Client: The target is a YCII-related domain-containing protein from Prochlorococcus: MPFFIKTEIIKKEYLINHDLKQKIIHEHIDWIKKLKKEGINIKSGFLVDELKRPGDGGLLIIEINNYKNALKIIKNDPMIKNDLVEWKLNEWIDSNK

The starting minibinder is: MFDYEKEFSRLLKEGKDKEIVKLWRDFQDYLANTGDYNDENVRLLWAMTIYVYSLESQGKVNL

The predicted pose of the binder on its target:
Amino acid sequence: MPFFIKTEIIKKEYLINHDLKQKIIHEHIDWIKKLKKEGINIKSGFLVDELKRPGDGGLLIIEINNYKNALKIIKNDPMIKNDLVEWKLNEWIDSNK
Amino acid sequence: MFDYEKEFSRLLKEGKDKEIVKLWRDFQDYLANTGDYNDENVRLLWAMTIYVYSLESQGKVNL
């Protein structure tokens, strides 16, 4: 079954109302937990460099049957629904098959 | 001035999850008291917040 990757970075222009934005992050974590309980093979996290420094954005990996179904799921991400991130969804093609 | 990014990175490397929760709370208090919500601090706070809420979701901490 195909793998899809959503990459994201937080929008700078949305730096106000920080309490609301923390609430949306909490909703994102709960959303991932719910999808995992439904049996969806999904992982989400943030990237760090060789010194464990954050700031290189987020990465979400999902195994699902096609791009359209991946997009339907990703559009329900609270971070995307609230327009907090610049994001892109791509299929990952294993070149070593 | 205290370097919250450096301390967060150190605690991540050492796997000290409970100390990260404390650092996250201290950083929030720092930001609330100073108003220093510049781009660097906001990005750091969001990374800490994602990590801490993930720990809670896994049952590793109680908030």

Consultant: Every structure and effect on binding here is computed, not measured.

Client: What do Ser9Gln and Ser57Trp do to the binder? Ser9 hydrogen-bonds to the backbone of target Lys52, and Ser57's backbone bonds to target Lys33.

Consultant: The pair is predicted to be very harmful, leaving no reliable binding arrangement. Larger side chains may not fit where these serines sit, but either could be responsible.

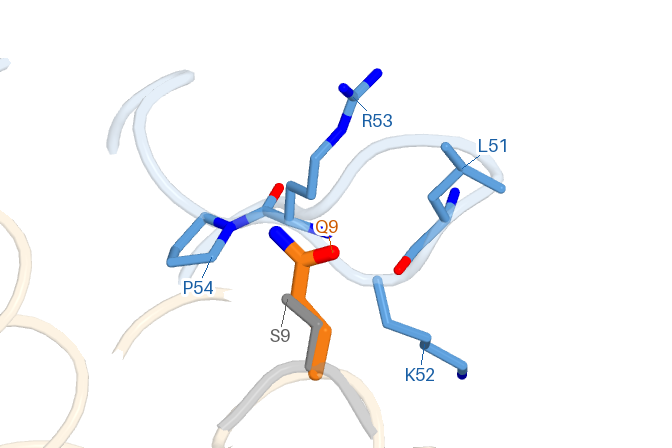
Ser9Gln overlaid on the earlier design's pose near target Lys52 and Arg53, with the old side chain gray, the new one orange and target residues blue. Throughout, dashed lines are the polar contacts of just the one model drawn; only those that persist from model to model count as bonds in the text.

Client: What about Val42Ser, Leu45Glu and Glu56Trp in the binder's third helix? Val42 touches target Leu15, Leu45 meets target His18, and Glu56 hydrogen-bonds to target His26.

Consultant: They are predicted to be harmless, with no advantage, so the starting design stays. Ser42 still touches Leu15, Glu45 hydrogen-bonds to His18 and forms a salt bridge with target Lys21, and Trp56 lies against target His26 and Ile29. Gains and losses may cancel.

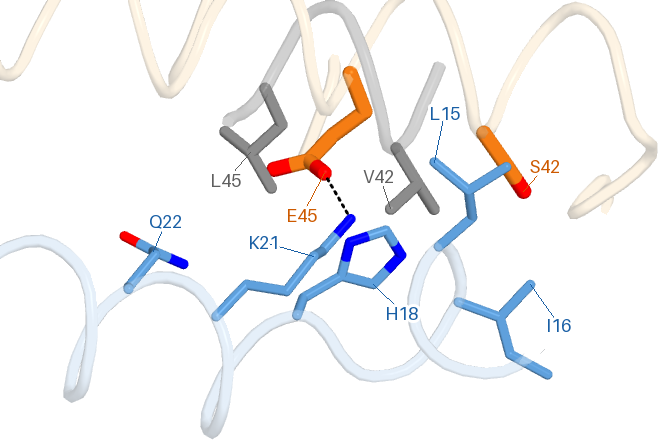
Leu45Glu and Val42Ser near target Leu15, His18 and Lys21.

Client: And Ala47Gly with Tyr53Phe? Ala47 rests on target Phe46 and Pro54, and Tyr53 on target Gln22, Ile25 and His26.

Consultant: This variant is far less likely to bind, by the model, and has no convincing placement. Glycine removes a packing methyl group and may loosen the helix, though the two mutations aren't separated here.

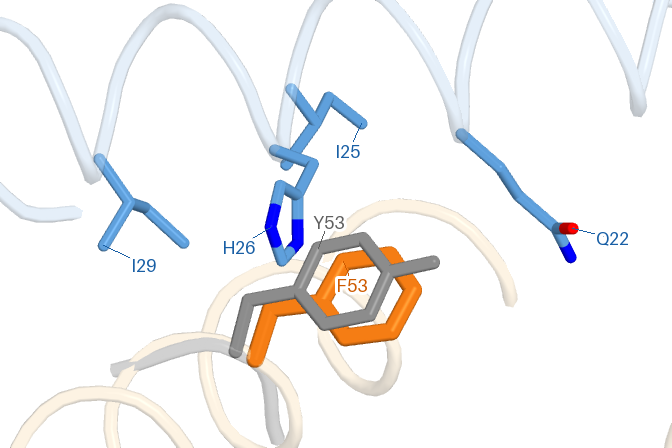
Tyr53Phe beside target Gln22, Ile25, His26 and Ile29.

Client: How does Ser57Val fare alone, replacing the serine whose backbone bonds to target Lys33?

Consultant: It is predicted to bind worse, and its docking is uncertain. Valine has the same backbone groups, so its branched, nonpolar side chain is the likely difficulty.

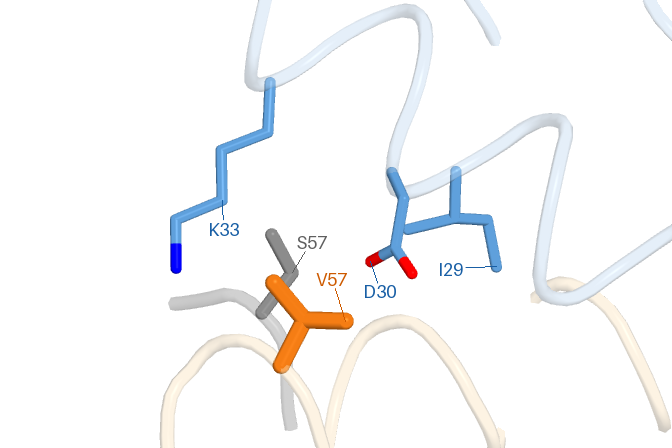
Ser57Val near target Ile29, Asp30 and Lys33.

Client: Suppose Tyr53Phe comes with Trp46Val. Binder Trp46 touches target Ile10, Lys21, Ile25, Met79 and Leu84.

Consultant: That is predicted to be helpful and becomes the running best. Val46 keeps Ile10 and Ile25, while Phe53 meets target Ile25, His26 and Ile29. Tryptophan may fit awkwardly despite its reach, but neither mutation can take sole credit. Since Phe53 is accepted here, Ala47Gly looks the likelier cause of the earlier setback.

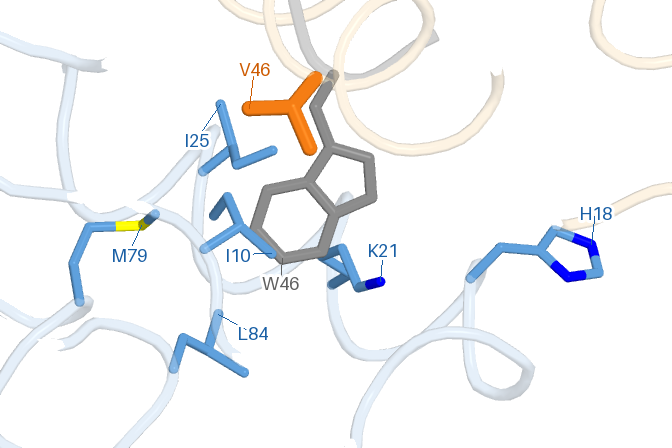
Trp46Val among target Ile10, Lys21, Ile25, Met79 and Leu84.

Client: What happens with Gln28Glu, Tyr37Trp and Leu45Ala? Gln28, in the second helix, hydrogen-bonds to target Gln22, which Leu45 now only grazes. Loop residue Tyr37 leans on target His18.

Consultant: Predicted binding is about the same, so they aren't kept. Glu28 bonds to His18 instead, Trp37 preserves the His18 contact, and Ala45 has no lasting partner. Another aromatic ring seems acceptable at position 37.

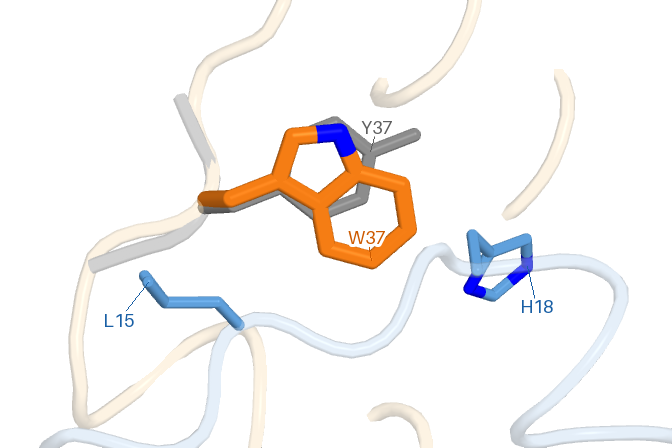
Tyr37Trp beside target Leu15 and His18.

Client: And Tyr37Thr alone, at that same contact with target His18?

Consultant: The model makes binding much less likely and cannot place the binder with confidence. Threonine is probably too short to replace the ring's packing.

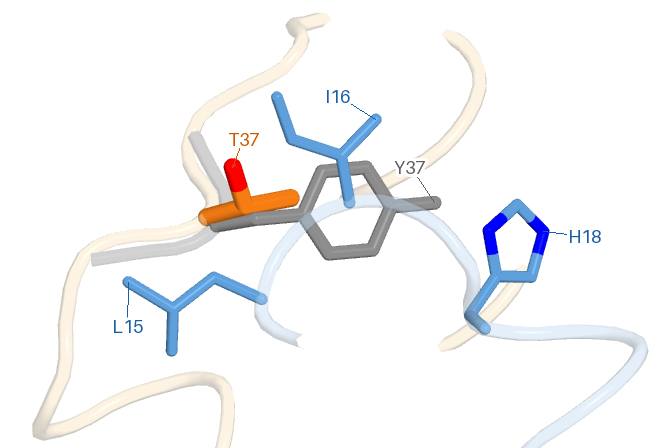
Tyr37Thr overlaid on the earlier design's pose near target Leu15, Ile16 and His18.

Client: What of Ala47Phe and Ser57Tyr, where alanine meets target Phe46 and Pro54 and serine bonds to target Lys33?

Consultant: Together they are predicted to be very harmful, and no dependable complex emerges. Crowding is plausible, since both put large rings in place of small side chains.

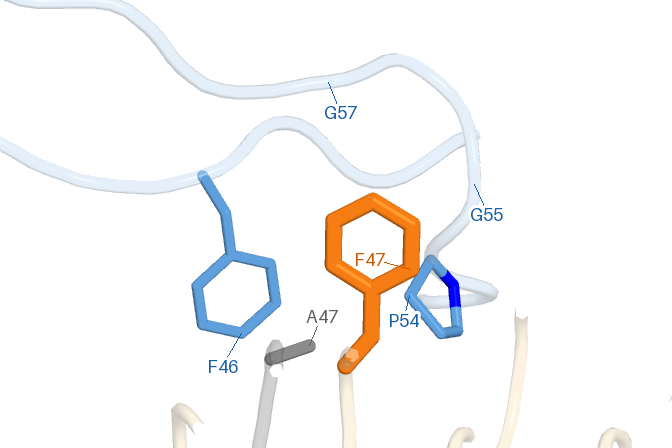
Ala47Phe near target Phe46, Pro54, Gly55 and Gly57.

Client: Binder Phe53 lies across target Ile25, His26 and Ile29. What does Phe53Ser do?

Consultant: It is predicted to bind far worse, with no trustworthy arrangement. A small polar group presumably cannot cover that largely hydrophobic face of the target's helix.

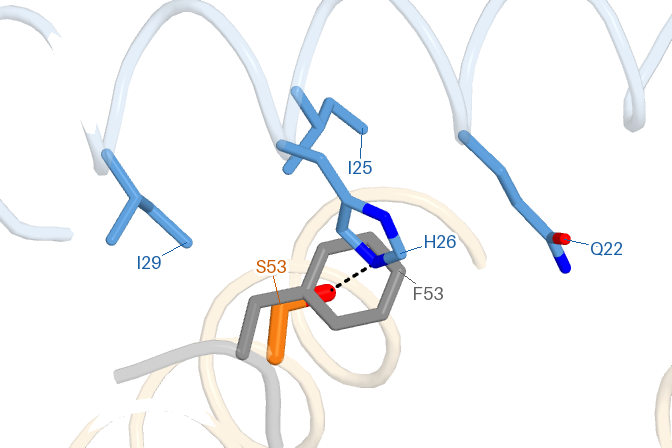
Phe53Ser facing target Gln22, Ile25, His26 and Ile29.

Client: How about Val42Ala, where valine touches target Leu15?

Consultant: This variant is predicted to bind better and becomes the running best. Alanine still reaches Leu15, while binder Val46 gains target Lys21 and Phe53 loses target Ile29. A smaller side chain may let the helix settle differently, though the contacts don't clearly explain the gain.

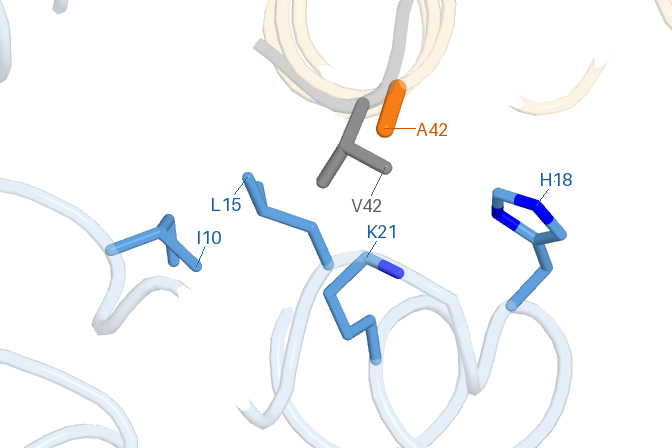
Val42Ala near target Ile10, Leu15, His18 and Lys21.

Client: And Lys13Met in the first helix? The lysine only brushes target Lys52.

Consultant: It is predicted to be harmless but no help, and isn't carried forward. Methionine lies against target Leu51 and Lys52, so extra packing there apparently adds little.

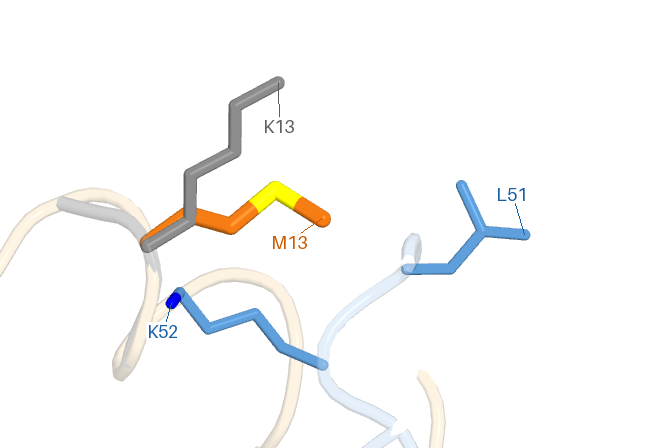
Lys13Met beside target Leu51 and Lys52.

Client: Take Leu45Thr, Thr49Met and Ile50Trp. On the target, Leu45 touches His18, Thr49 touches Gln22 and Ile25, and Ile50 touches Ile25 and Phe46.

Consultant: The combination is less likely to bind, by the model. Thr45 only skims His18, Met49 keeps threonine's partners, and Trp50 spreads across target His28, Ile29, Ser44, Gly45 and Phe46. Elsewhere, binder Leu12, Gln28 and Asp39 lose their interactions with target Lys52, Gln22 and Lys12, respectively. The added bulk may shift the whole binder.

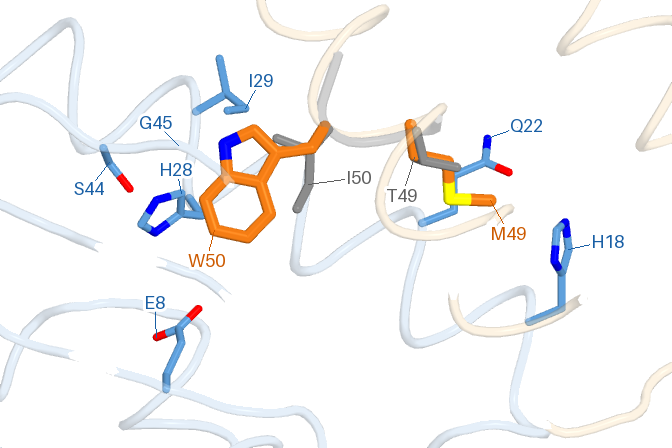
Ile50Trp and Thr49Met near target Gln22, His28, Ile29, Ser44 and Gly45.

Client: What does Ser9Asp do where serine hydrogen-bonds to the backbone of target Lys52?

Consultant: It is predicted to be very harmful, with no well-defined complex. Target Lys52 and Arg53 are positively charged, but aspartate cannot donate a hydrogen bond as serine's hydroxyl does, and may be too large for the spot.

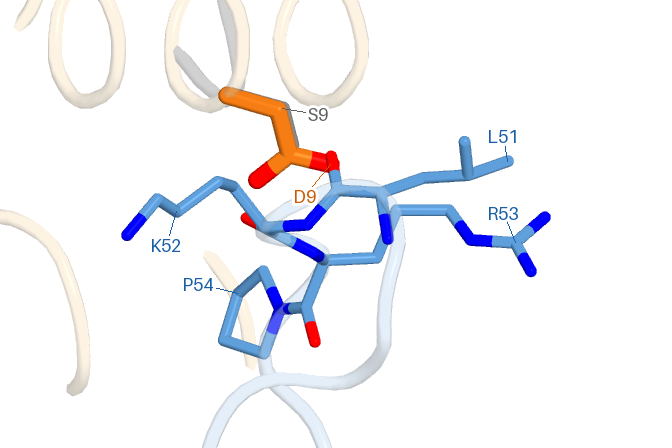
Ser9Asp overlaid on the earlier design's pose near target Leu51, Lys52, Arg53 and Pro54.

Client: And Leu45Ser with Glu56Tyr? Leu45 rests against target His18, and Glu56 bonds to target His26.

Consultant: Predicted binding is far worse. Ser45 hardly reaches His18, Tyr56 finds no stable partner, and binder Arg43 and Thr49 lose target Leu15 and Gln22, although Gln28 gains a bond to His18. Both positions accept other replacements in earlier variants, so weakening both contacts at once may be the problem.

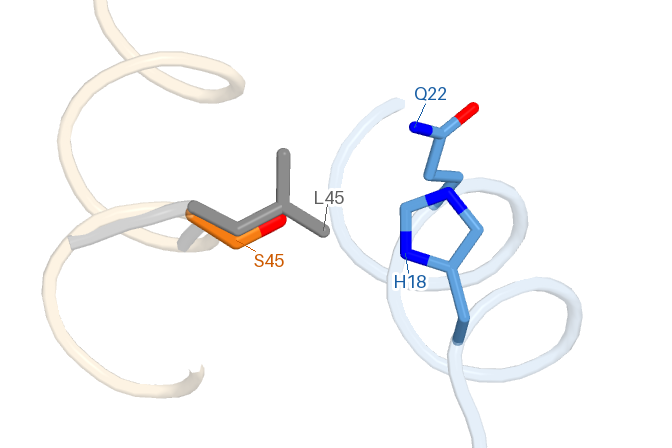
Leu45Ser beside target His18 and Gln22.

Client: What about Ala32Lys, Val46Tyr and Thr49Asp? Ala32, in the second helix, has no consistent target partner. Val46 touches target Ile10, Lys21 and Ile25, and Thr49 meets target Gln22 and Ile25.

Consultant: This variant is more likely to bind, by the model, and becomes the running best. Lys32 forms a salt bridge with target Asp19. Tyr46 nestles among target Ile10, Ile25, Gly57 and Met79, hydrogen-bonding to target Glu8 and the Gly58 backbone. Asp49 hydrogen-bonds to target Tyr14 and His18. Matching these polar groups probably helps, but each mutation's share is unknown.

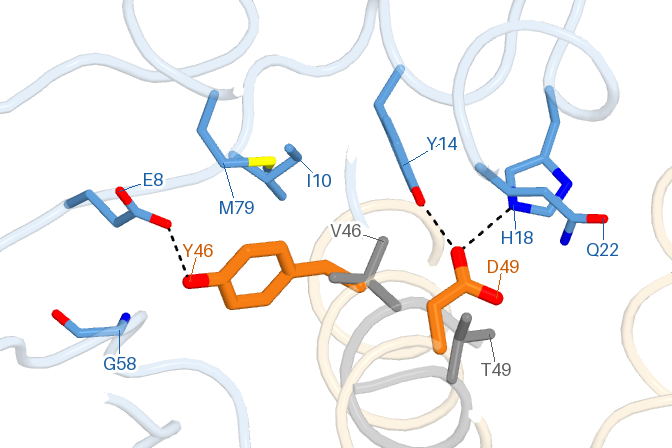
Val46Tyr and Thr49Asp among target Glu8, Ile10, Tyr14, His18, Gly58 and Met79.

Client: How do Ser9Gln and Phe53Met fare? Ser9 now bonds to the backbone of target Lys52 and Arg53, and Phe53 covers target Gln22, Ile25 and His26.

Consultant: They are predicted to be very harmful. Gln9 touches the same loop without those hydrogen bonds, while Met53 keeps the ring's partners. Binder Lys32 also loses its salt bridge, and Tyr46 its contact with Ile25. The missing backbone bonds are a plausible cause, given the other Ser9 variants, though methionine may contribute.

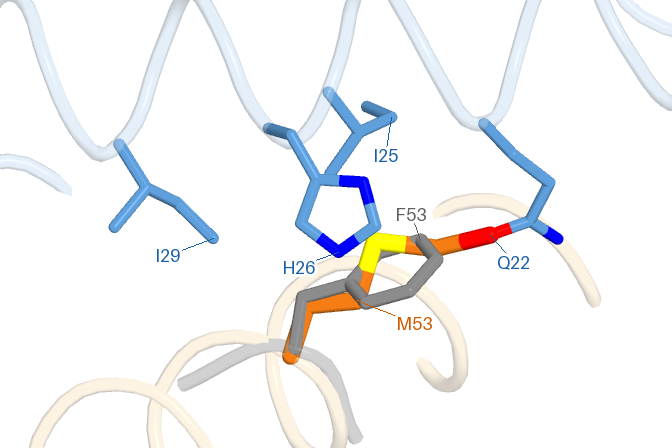
Phe53Met facing target Gln22, Ile25, His26 and Ile29.

Client: And Ser57Asp, where serine hydrogen-bonds to target Lys33?

Consultant: It is predicted to bind worse. Aspartate forms a salt bridge with Lys33 and touches target Ile29, but also sits near the negative charge of target Asp30. That repulsion, along with the loss of binder Lys32's salt bridge, may outweigh the new attraction.

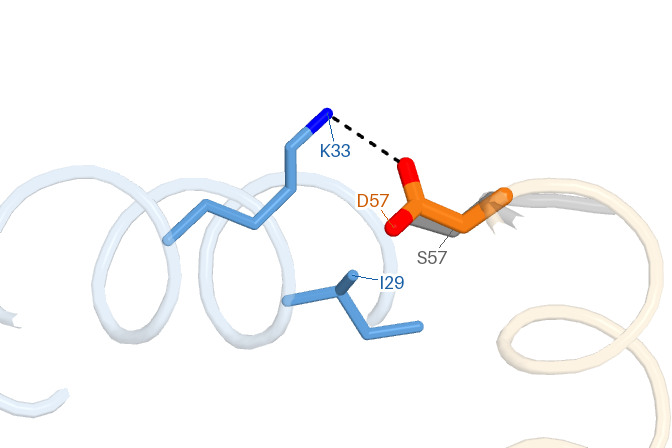
Ser57Asp beside target Ile29 and Lys33.

Client: What of Tyr37Phe and Tyr46Trp? Tyr37 now touches target Leu15, and Tyr46 bonds to target Glu8 and Gly58.

Consultant: The pair is predicted to be harmful. Phe37 keeps Leu15. Trp46 contacts target Ile10, Tyr14, Phe46, Gly57 and Gly58 but makes neither hydrogen bond, and binder Lys32's salt bridge disappears. This suggests that Tyr46's hydroxyl matters, without ruling out a cost at position 37.

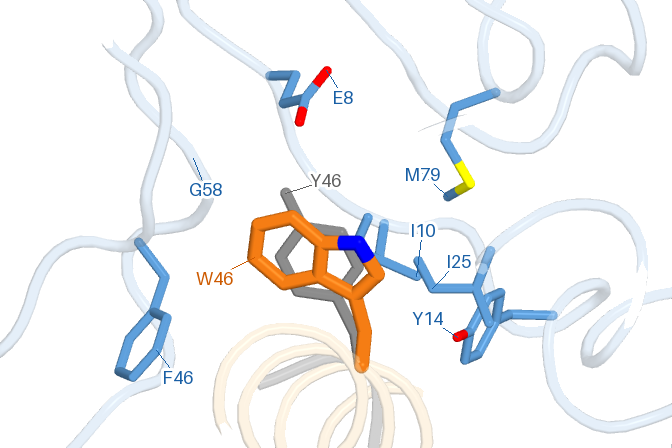
Tyr46Trp among target Glu8, Ile10, Tyr14, Phe46 and Gly58.

Client: And Glu5Tyr with Phe8Trp, in the first helix? Glu5 lies against target Arg53, and Phe8 against target Phe46 and Pro54.

Consultant: By the model, this variant is far less likely to bind. Both new rings meet Pro54, giving up Arg53 and Phe46. Tryptophan may not fit where phenylalanine does, but either mutation could be at fault.

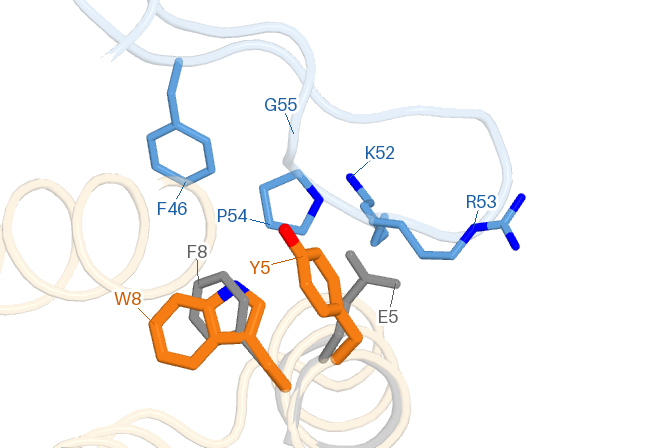
Glu5Tyr and Phe8Trp near target Phe46, Arg53 and Pro54.

Client: Which design is best overall?

Consultant: The one carrying Ala32Lys, Val42Ala, Trp46Tyr, Thr49Asp and Tyr53Phe relative to the start. It is predicted to bind far better than the starting design, with a confidently modelled interface.

Its sequence is: MFDYEKEFSRLLKEGKDKEIVKLWRDFQDYLKNTGDYNDENARLLYAMDIYVFSLESQGKVNL

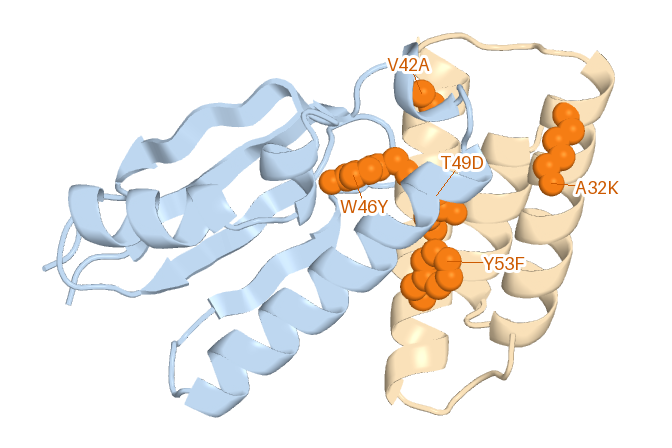
The final complex, with the target pale blue, the binder pale orange and side chains that differ from the start as orange spheres.

Client: So what does this target want from a binder?

Consultant: The predictions favor an interface centred on the binder's third helix. Tyrosine at 46 combines packing with hydrogen bonds to target Glu8 and Gly58. It is favored as a set with Asp49, facing target Tyr14 and His18, and Lys32, opposite target Asp19. Alanine suits positions 42 and 47, isoleucine suits 50, and an aromatic ring at 53 covers target Ile25 and His26.

Around that core, they favor Phe8 against target Phe46 and Pro54, an aromatic residue at 37, and small, neutral serines at 9 and 57. Positions 13, 28, 45 and 56 allow some variation, though Ser45 with Tyr56 fares badly.

The predictions argue against replacing either serine, removing the rings at 37 or 53, or placing an acid near target Asp30. Glycine at 47 and extra bulk at 8, 47 or 50 also look risky, although that evidence comes only from combined mutations.